The target is RecU, a bacterial resolvase that cuts the four-way DNA structures called Holliday junctions. The site is an exposed helix of RecU together with a nearby strand and loops, and the binder is a helical minibinder of 79 residues. All structures and outcomes here are computed rather than measured, and real binding may differ.

Target sequence: MRVSLANRGMSFEQLVEYTNRCYFIKGMADVRKVATPVKVLRISKGRIRDGFFEKKSTVDFIGVSHGRAIAFDAKSTRNRTRFPLSNIEPHQMAFLKSWKDQGAIAFFLVEFVKHQEVYFLPYREAEKWWEEAGEGGRKSIPYEWFVQNCDLVRPDKGIPLHYLKCLG

Starting binder: NSEEEEIMSDFIYLYYQLEQQYSKKYGILNPTLEDLSDFVQEQKIKTINSSSASSPKGKLIIFLQKKMLKFLKKLIKKQ

Computed backbone of the complex, before any changes:
């Protein structure tokens, strides 16, 4: 039985979460969503009465698969022809670099909504584009570059976004 | 075998739904297996103590809760 995005009413991020639960139950990986921190300004009677959301210092998803650390963020765009680098936060690049330098598998999952496709973007490739943009180069990655250079993330064995197959 | 894979897929989906229910109720993002087990047990106790427990719908709910508890217990032992 396959699972489709439209079939369950799930957002892309929810489908990643569901995929991570498939991995957990199947013993393939333990990947978890990192909470958005809240700065608490006032507490009364054990309840937060005032506060605001802080910027994360990490990415949305971290975990392990058989001794290998995994860190990634899920990104989505409605642009048919390119993925804007402005969708990536500088702290996400810094976090992923730090983890990659320690031997972790670091990447982005990139959804092209209009194409109904998800690509596996390794951190090292994102880094190249990011650095070139900082030096006056393109501020977006062309869609055709993903088609030619990245793995398409496919459903497999009841796992809707089987990104572990892309880890090579 | 494909029958086992279909049963597992059904339990994974139900597990995901249970996790979402827990998170919605308590605001906790990553419940432990024990948290989920306690949550289902509480739901089962409430269903058993309700006036509808002997109805066909109530009996089905209790049956599914028992199955989910067995599934969670199996996962906890694997840790």
């Amino acid at each position: 039985m396959r699972v489709s995005l439209a079939n369950r009413g799930m957002s892309f991020e929810q489908l990643v979460e569901y995929t991570n639960r498939c991995y957990f139950i199947k013993g393939m990986a333990d990947v978890r969503k990192v909470a958005t921190p809240v700065k608490v300004l006032r507490i009364s009677k054990g309840r937060i009465r005032d506060g605001f959301f802080e910027k994360k210092s990490t990415v949305d998803f971290i975990g392990v698969s058989h001794g290998r650390a995994i860190a990634f963020d899920a990104k989505s765009t409605r642009n048919r022809t390119r993925f804007p680098l402005s969708n990536i936060e500088p702290h996400q690049m810094a976090f992923l670099k730090s983890w990659k330098d320690q031997g972790a598998i670091a990447f982005f999952l990139v959804e092209f909504v209009k194409h109904q496709e998800v690509y596996f973007l390794p951190y090292r490739e994102a880094e190249k584009w990011w650095e070139e943009a900082g030096e006056g180069g393109r501020k977006s990655i062309p869609y055709e570059w993903f088609v030619q250079n990245c793995d398409l993330v496919r459903p497999d064995k009841g796992i809707p976004l089987h990104y572990l197959k892309c880890l090579g | 075998n494909s029958e086992e894979e279909e049963i597992m897929s059904d339990f994974i989906y139900l597990y995901y739904q249970l996790e979402q229910q827990y998170s919605k109720k308590y605001g906790i993002l990553n419940p432990t297996l024990e948290d989920l087990s306690d949550f289902v047990q509480e739901q089962k106790i409430k269903t058993i103590n309700s006036s509808s427990a002997s109805s066909p719908k109530g009996k089905l709910i209790i049956f599914l809760q028992k199955k989910m508890l067995k599934f969670l217990k199996k996962l906890i032992k694997k840790q």

Initially, the binder's first helix lays I12, Y13, Y15 and Y16 against a target surface that includes M10, Y18, R21 and I25. The following loop reaches target R32, K33 and A35, while the second and third helices meet target F24 and I25, respectively. Each design edits the running best, beginning with this starting binder.

The first design is Y16F/F71Y. Binder Y16 rests on target M10, E17 and Y18, and F71, in the third helix, on target I25. Against the running best, the pair is predicted to make a better binder, and both edits are kept. F16 retains its neighbors and adds target R21, while Y71 only grazes I25. Binder F11 also meets I25 as binder L75 leaves it. Removing a hydroxyl may suit the packing at position 16, but neither edit is tested alone.

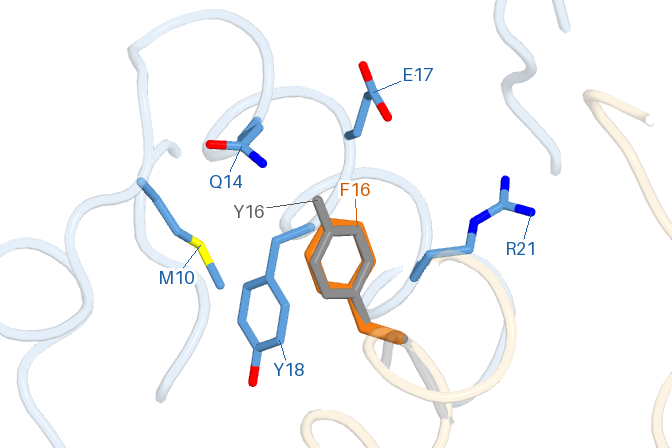
Y16F is shown with the old side chain in gray, the new in orange, and target M10, Q14, E17, Y18 and R21 in blue. The close-ups each come from a single predicted structure, whose polar contacts are dashed; some don't hold up in repeat predictions, and the text doesn't count them.

I12M/Y13R changes two neighbors in the first helix. I12 sits among target Y18, C22, I25 and K26, and Y13 against target L5, R8, M10 and Y18. The predicted verdict is a greatly impaired binder. No reliable bound arrangement emerges. Plausibly, flexible methionine fits less well than branched isoleucine, or arginine is repelled near target R8.

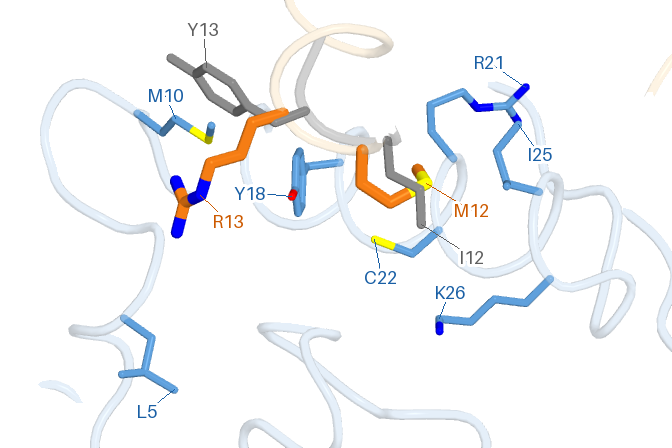
I12M and Y13R are shown among target L5, M10, Y18, C22, I25 and K26.

In E5Q/L29N, the first helix's E5 has no regular partner, while loop residue L29 lies against target K33, V34 and A35. In modelled binding, the variant is severely impaired. Its position on the target is uncertain. A polar amide may be a poor substitute for leucine's nonpolar packing, though the lost charge could also matter.

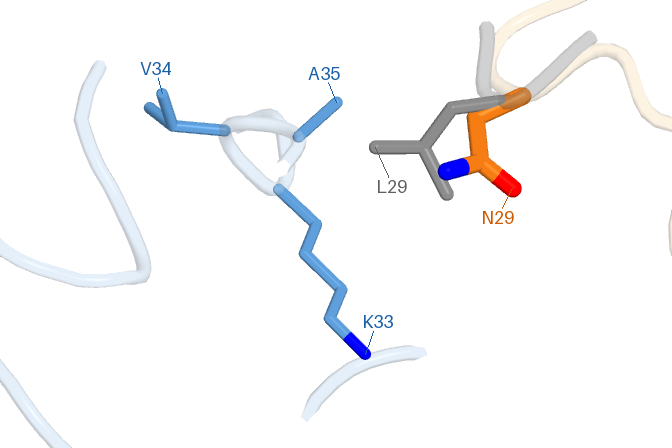
L29N is shown beside target K33, V34 and A35.

Y15F/F16L alters adjacent rings: Y15 touches target R21 and I25, and F16 touches target M10, E17, Y18 and R21. This change is computed to be strongly destabilizing for binding. The binder cannot be placed with confidence. Leucine may fail to replace the broad face of F16, but this design cannot separate the two edits.

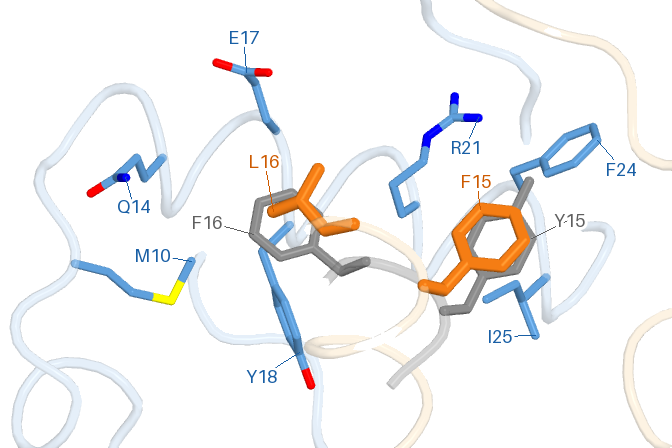
Y15F and F16L are shown with target M10, E17, Y18, R21, F24 and I25.

S9D/E19K replaces a serine that grazes target Y18 and a glutamate that forms a salt bridge with target R21. The prediction reads as a probable large loss in affinity. There is no dependable complex to inspect, but lysine would put like charges together where opposite charges had paired.

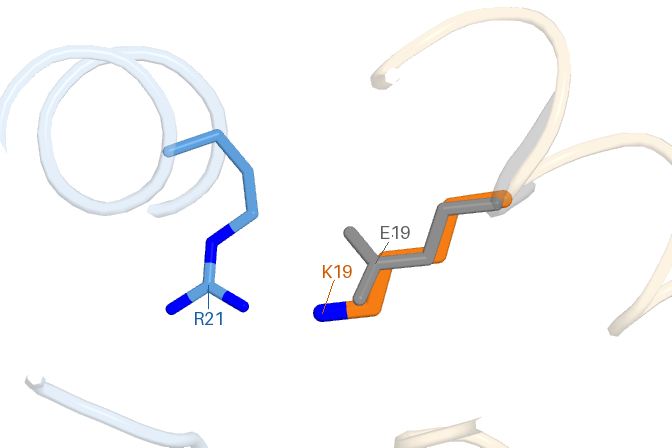
E19K, overlaid on the earlier design's pose, is shown beside target R21.

S9Q/N30Y edits the same serine near target Y18, along with loop residue N30, which leans on target R32 and hydrogen bonds to the backbone of target K33. The edits are expected to raise affinity for the target, and both carry forward. Q9 reaches a target loop, bonding to the backbone of K157 and resting on G158. Y30 keeps the asparagine's contacts and adds target R21. The longer reach of one or both side chains may outweigh two losses: binder Q20's hydrogen bond to target E17 and binder L33's packing against target F24.

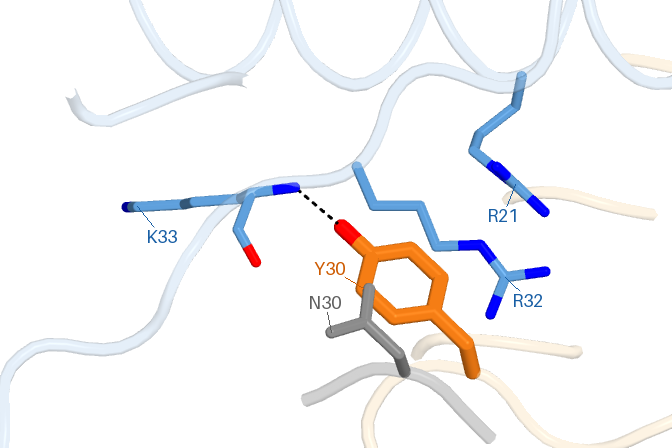
N30Y is shown with target R21, R32 and K33.

Y15F/L33F follows. Y15 now rests on target I25, and L33, in the second helix, only brushes target F24. The pair is predicted to give a better binder than the running best, and both edits stay. F15 still meets I25, while F33 covers both F24 and I25. The two phenyl rings probably suit this nonpolar patch, although their separate contributions are unknown.

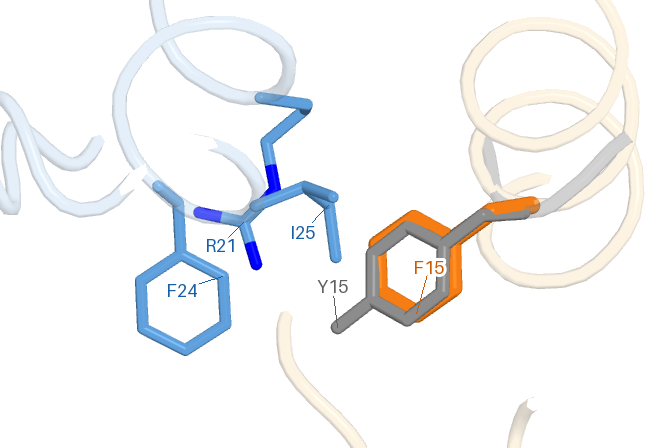
Y15F is shown with target R21, F24 and I25.

E19Y/F33M replaces the salt bridge partner of target R21 and the ring covering target F24 and I25. The computed verdict on this variant is a badly impaired binder. No trustworthy placement results. Losing the charge pair, the aromatic packing or both could be responsible.

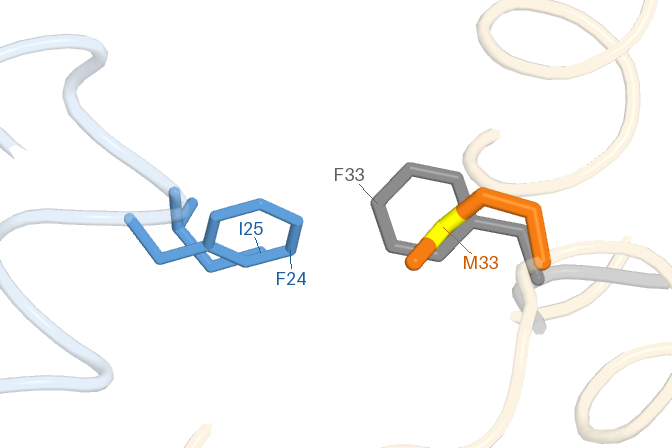
F33M, overlaid on the earlier design's pose, is shown with target F24 and I25.

E19Q/F33L edits the same two residues, with their contacts to target R21, F24 and I25. Predicted binding is about unchanged, and the running best stays as it is. Q19 and L33 only skim R21 and F24, respectively, while binder Y30 gains a hydrogen bond to target E17 that may compensate. The salt bridge thus appears dispensable here, with an amide of similar shape in place of glutamate.

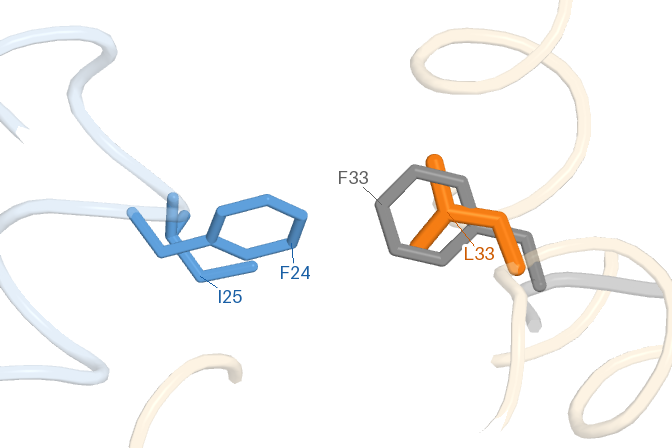
F33L is shown beside target F24 and I25.

E6V/Q9W lies early in the first helix. E6 lightly touches target R2, while Q9 now hydrogen bonds to target K26 and the backbone of G158, against which it also rests. The change is predicted to destabilize binding greatly. The bound geometry is unresolved. Bulky tryptophan may be unable to reproduce glutamine's polar contacts, and valine removes a negative charge near R2.

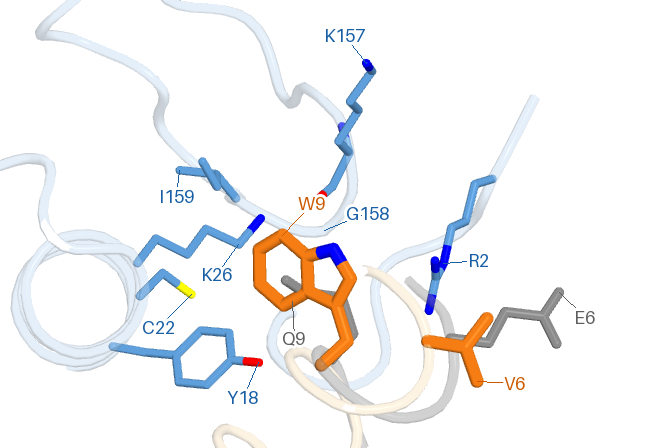
E6V and Q9W, overlaid on the earlier design's pose, are shown with target R2, Y18, K26, K157 and G158.

In F16L/Y71E, F16 starts among target M10, E17, Y18 and R21, whereas Y71 has no lasting target contact. The computed result points to a large loss in affinity. No convincing complex forms. F16L has now appeared in two sharply poorer designs, which casts suspicion on it, though glutamate might separately disturb the third helix.

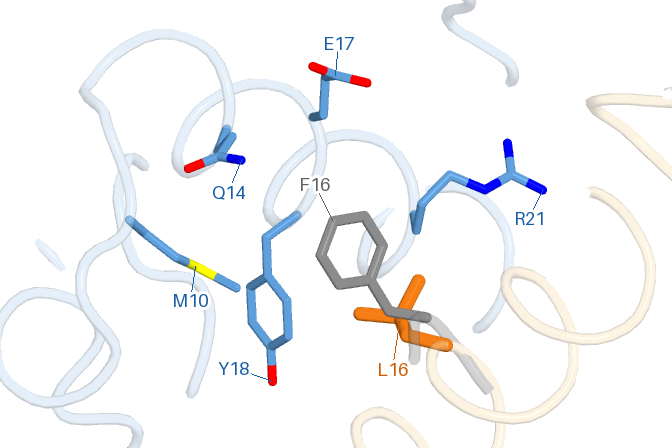
F16L is shown among target M10, Q14, E17, Y18 and R21.

Q9N/F16V shortens both the amide that reaches target K26 and G158 and the side chain lying on target M10, E17, Y18 and R21. These edits are expected to lower affinity. N9 makes only glancing contacts, and V16 keeps just Y18 and R21. Binder I12 and Y13 stop packing against target Y18, although Y13 gains a backbone hydrogen bond to it and binder E5 meets target K157. The shorter side chains seem to loosen the fit.

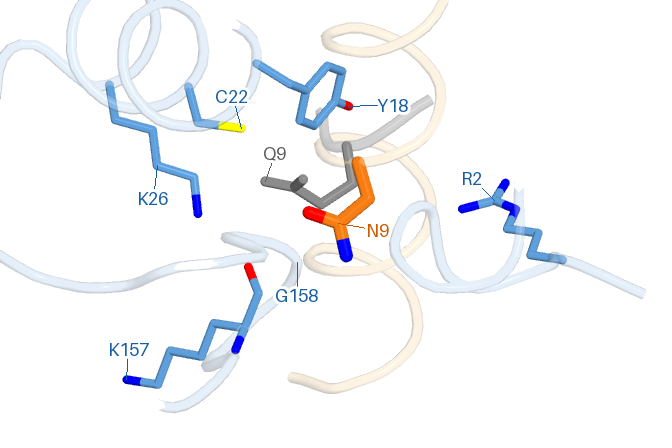
Q9N is shown with target Y18, K26, K157 and G158.

F15Y/Y30K restores a hydroxyl beside target I25 and replaces the loop tyrosine that lies on target R21 and R32 and bonds to the K33 backbone. Against the running best, it is predicted to leave a much poorer binder. Its contacts cannot be read reliably. Earlier running bests tolerated Y15, so the likelier cause is lysine facing two target arginines.

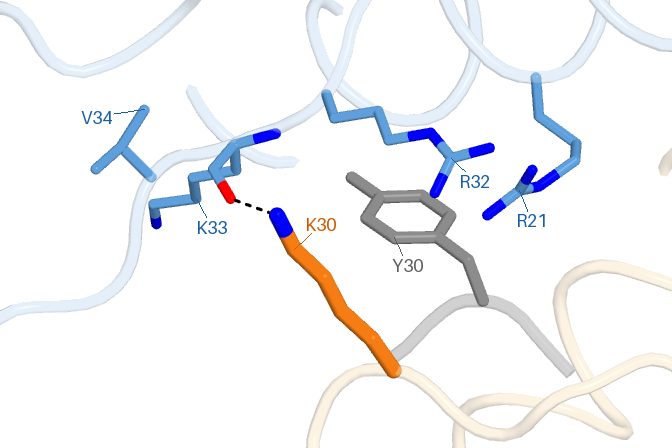
Y30K is shown with target R21, R32, K33 and V34.

E6D/F15L trims the glutamate that brushes target R2 and the phenylalanine on target I25. The modelled verdict is an impaired binder. D6 settles against R2 and L15 still meets I25. Binder Q9 gains a hydrogen bond to target Y18, and binder Y13 contacts target M10. However, binder F11 loses I25 and binder I12 loses Y18, suggesting that the new contacts do not repay the disturbed nonpolar packing.

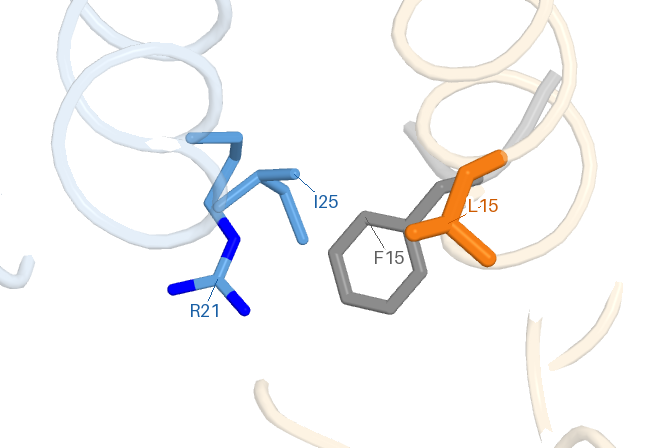
F15L is shown beside target R21 and I25.

E19R alone changes the residue paired with target R21. In predicted binding, this variant is heavily impaired. It finds no well-defined place on the target. Repulsion between the two arginines is a natural explanation, consistent with the design containing E19K.

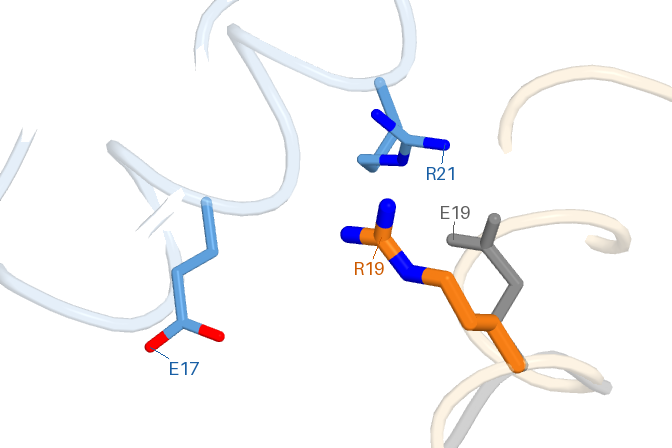
E19R, overlaid on the earlier design's pose, is shown with target E17 and R21.

D10T/E19S combines an edit at D10, which has no consistent target partner, with another at the salt bridge to target R21. The change is computed to be highly destabilizing for binding. Neither T10 nor S19 holds a steady contact with the target. Serine is probably too short to reach R21, though an effect of D10T cannot be excluded.

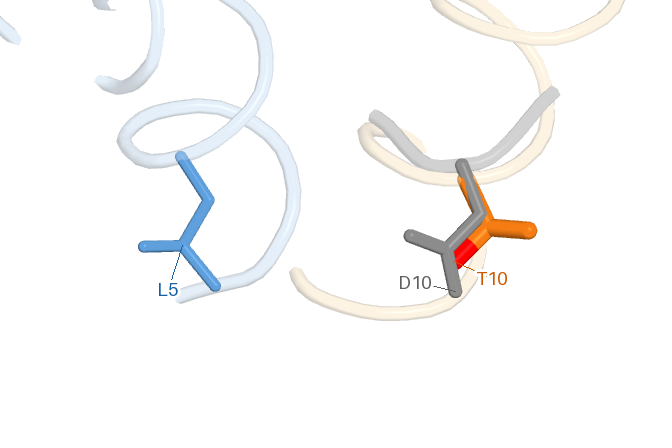
D10T is shown with target L5.

E19D keeps the charge that pairs with target R21 on a side chain shorter by one methylene. The prediction suggests a large drop in affinity. No secure binding arrangement is found. Since the design with glutamine was tolerated, length and shape appear to matter here, and negative charge alone seems insufficient.

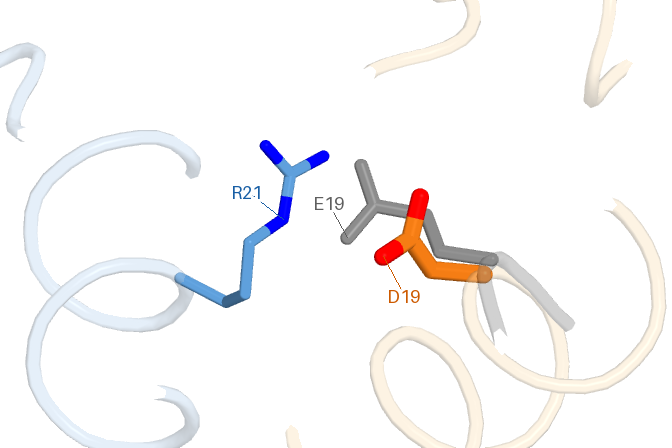
E19D is shown beside target R21.

L18A shrinks a residue of the binder's first helix that has no persistent target contact. The edit is expected to raise affinity, and it is kept. A18 makes no steady contact either, but binder M8 now meets target K26 and binder F15 adds target R21. The helix may settle differently, although the contacts at position 18 do not explain the gain.

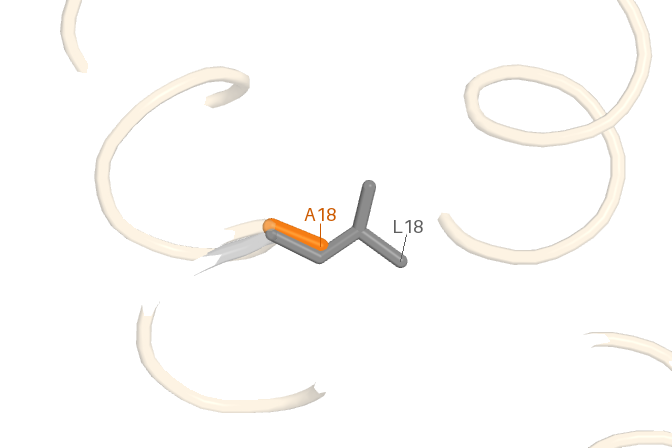
L18A is shown with no target residue close enough to draw.

The best design overall carries S9Q/Y15F/Y16F/L18A/N30Y/L33F/F71Y and is predicted, with a confidently modelled interface, to bind far better than the start.

Final binder: NSEEEEIMQDFIYLFFQAEQQYSKKYGILYPTFEDLSDFVQEQKIKTINSSSASSPKGKLIIFLQKKMLKYLKKLIKKQ

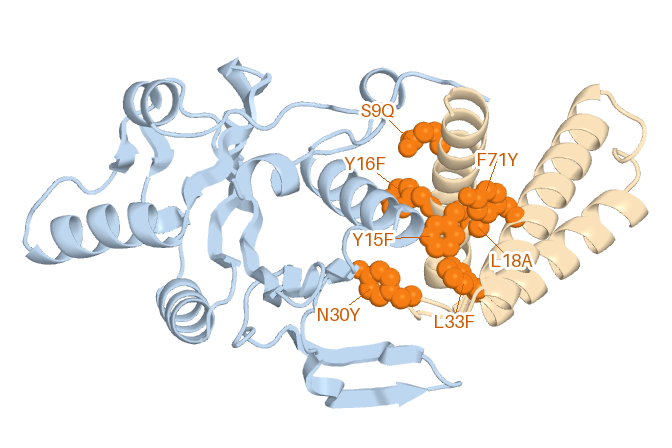
The final complex is shown with the target in pale blue, the binder in pale orange, and side chains that differ from the start as orange spheres.

The predictions favor a binder that covers RecU's exposed helix with nonpolar, largely aromatic side chains. Binder F16 lies on target M10, E17, Y18 and R21, and binder Y13 on target L5 and R8. Binder F11, I12, F15 and F33 surround target I25, with the last two also covering F24. In the loop, the favored residues are leucine at 29 and tyrosine at 30, the latter against target R21 and R32. Alanine is preferred to leucine at binder position 18. Most of the other preferences rest on paired edits and are less certain.

Around this center, the predictions favor polar side chains with enough reach: glutamine at 9 toward target G158, and glutamates at 5, 6 and 19 pairing with target K26, R2 and R21. Glutamine at 19 is tolerated alongside leucine at 33. They argue against positive charge at 13, 19 or 30, short side chains at 19, tryptophan at 9, and smaller aliphatic replacements for the rings at 15 and 16.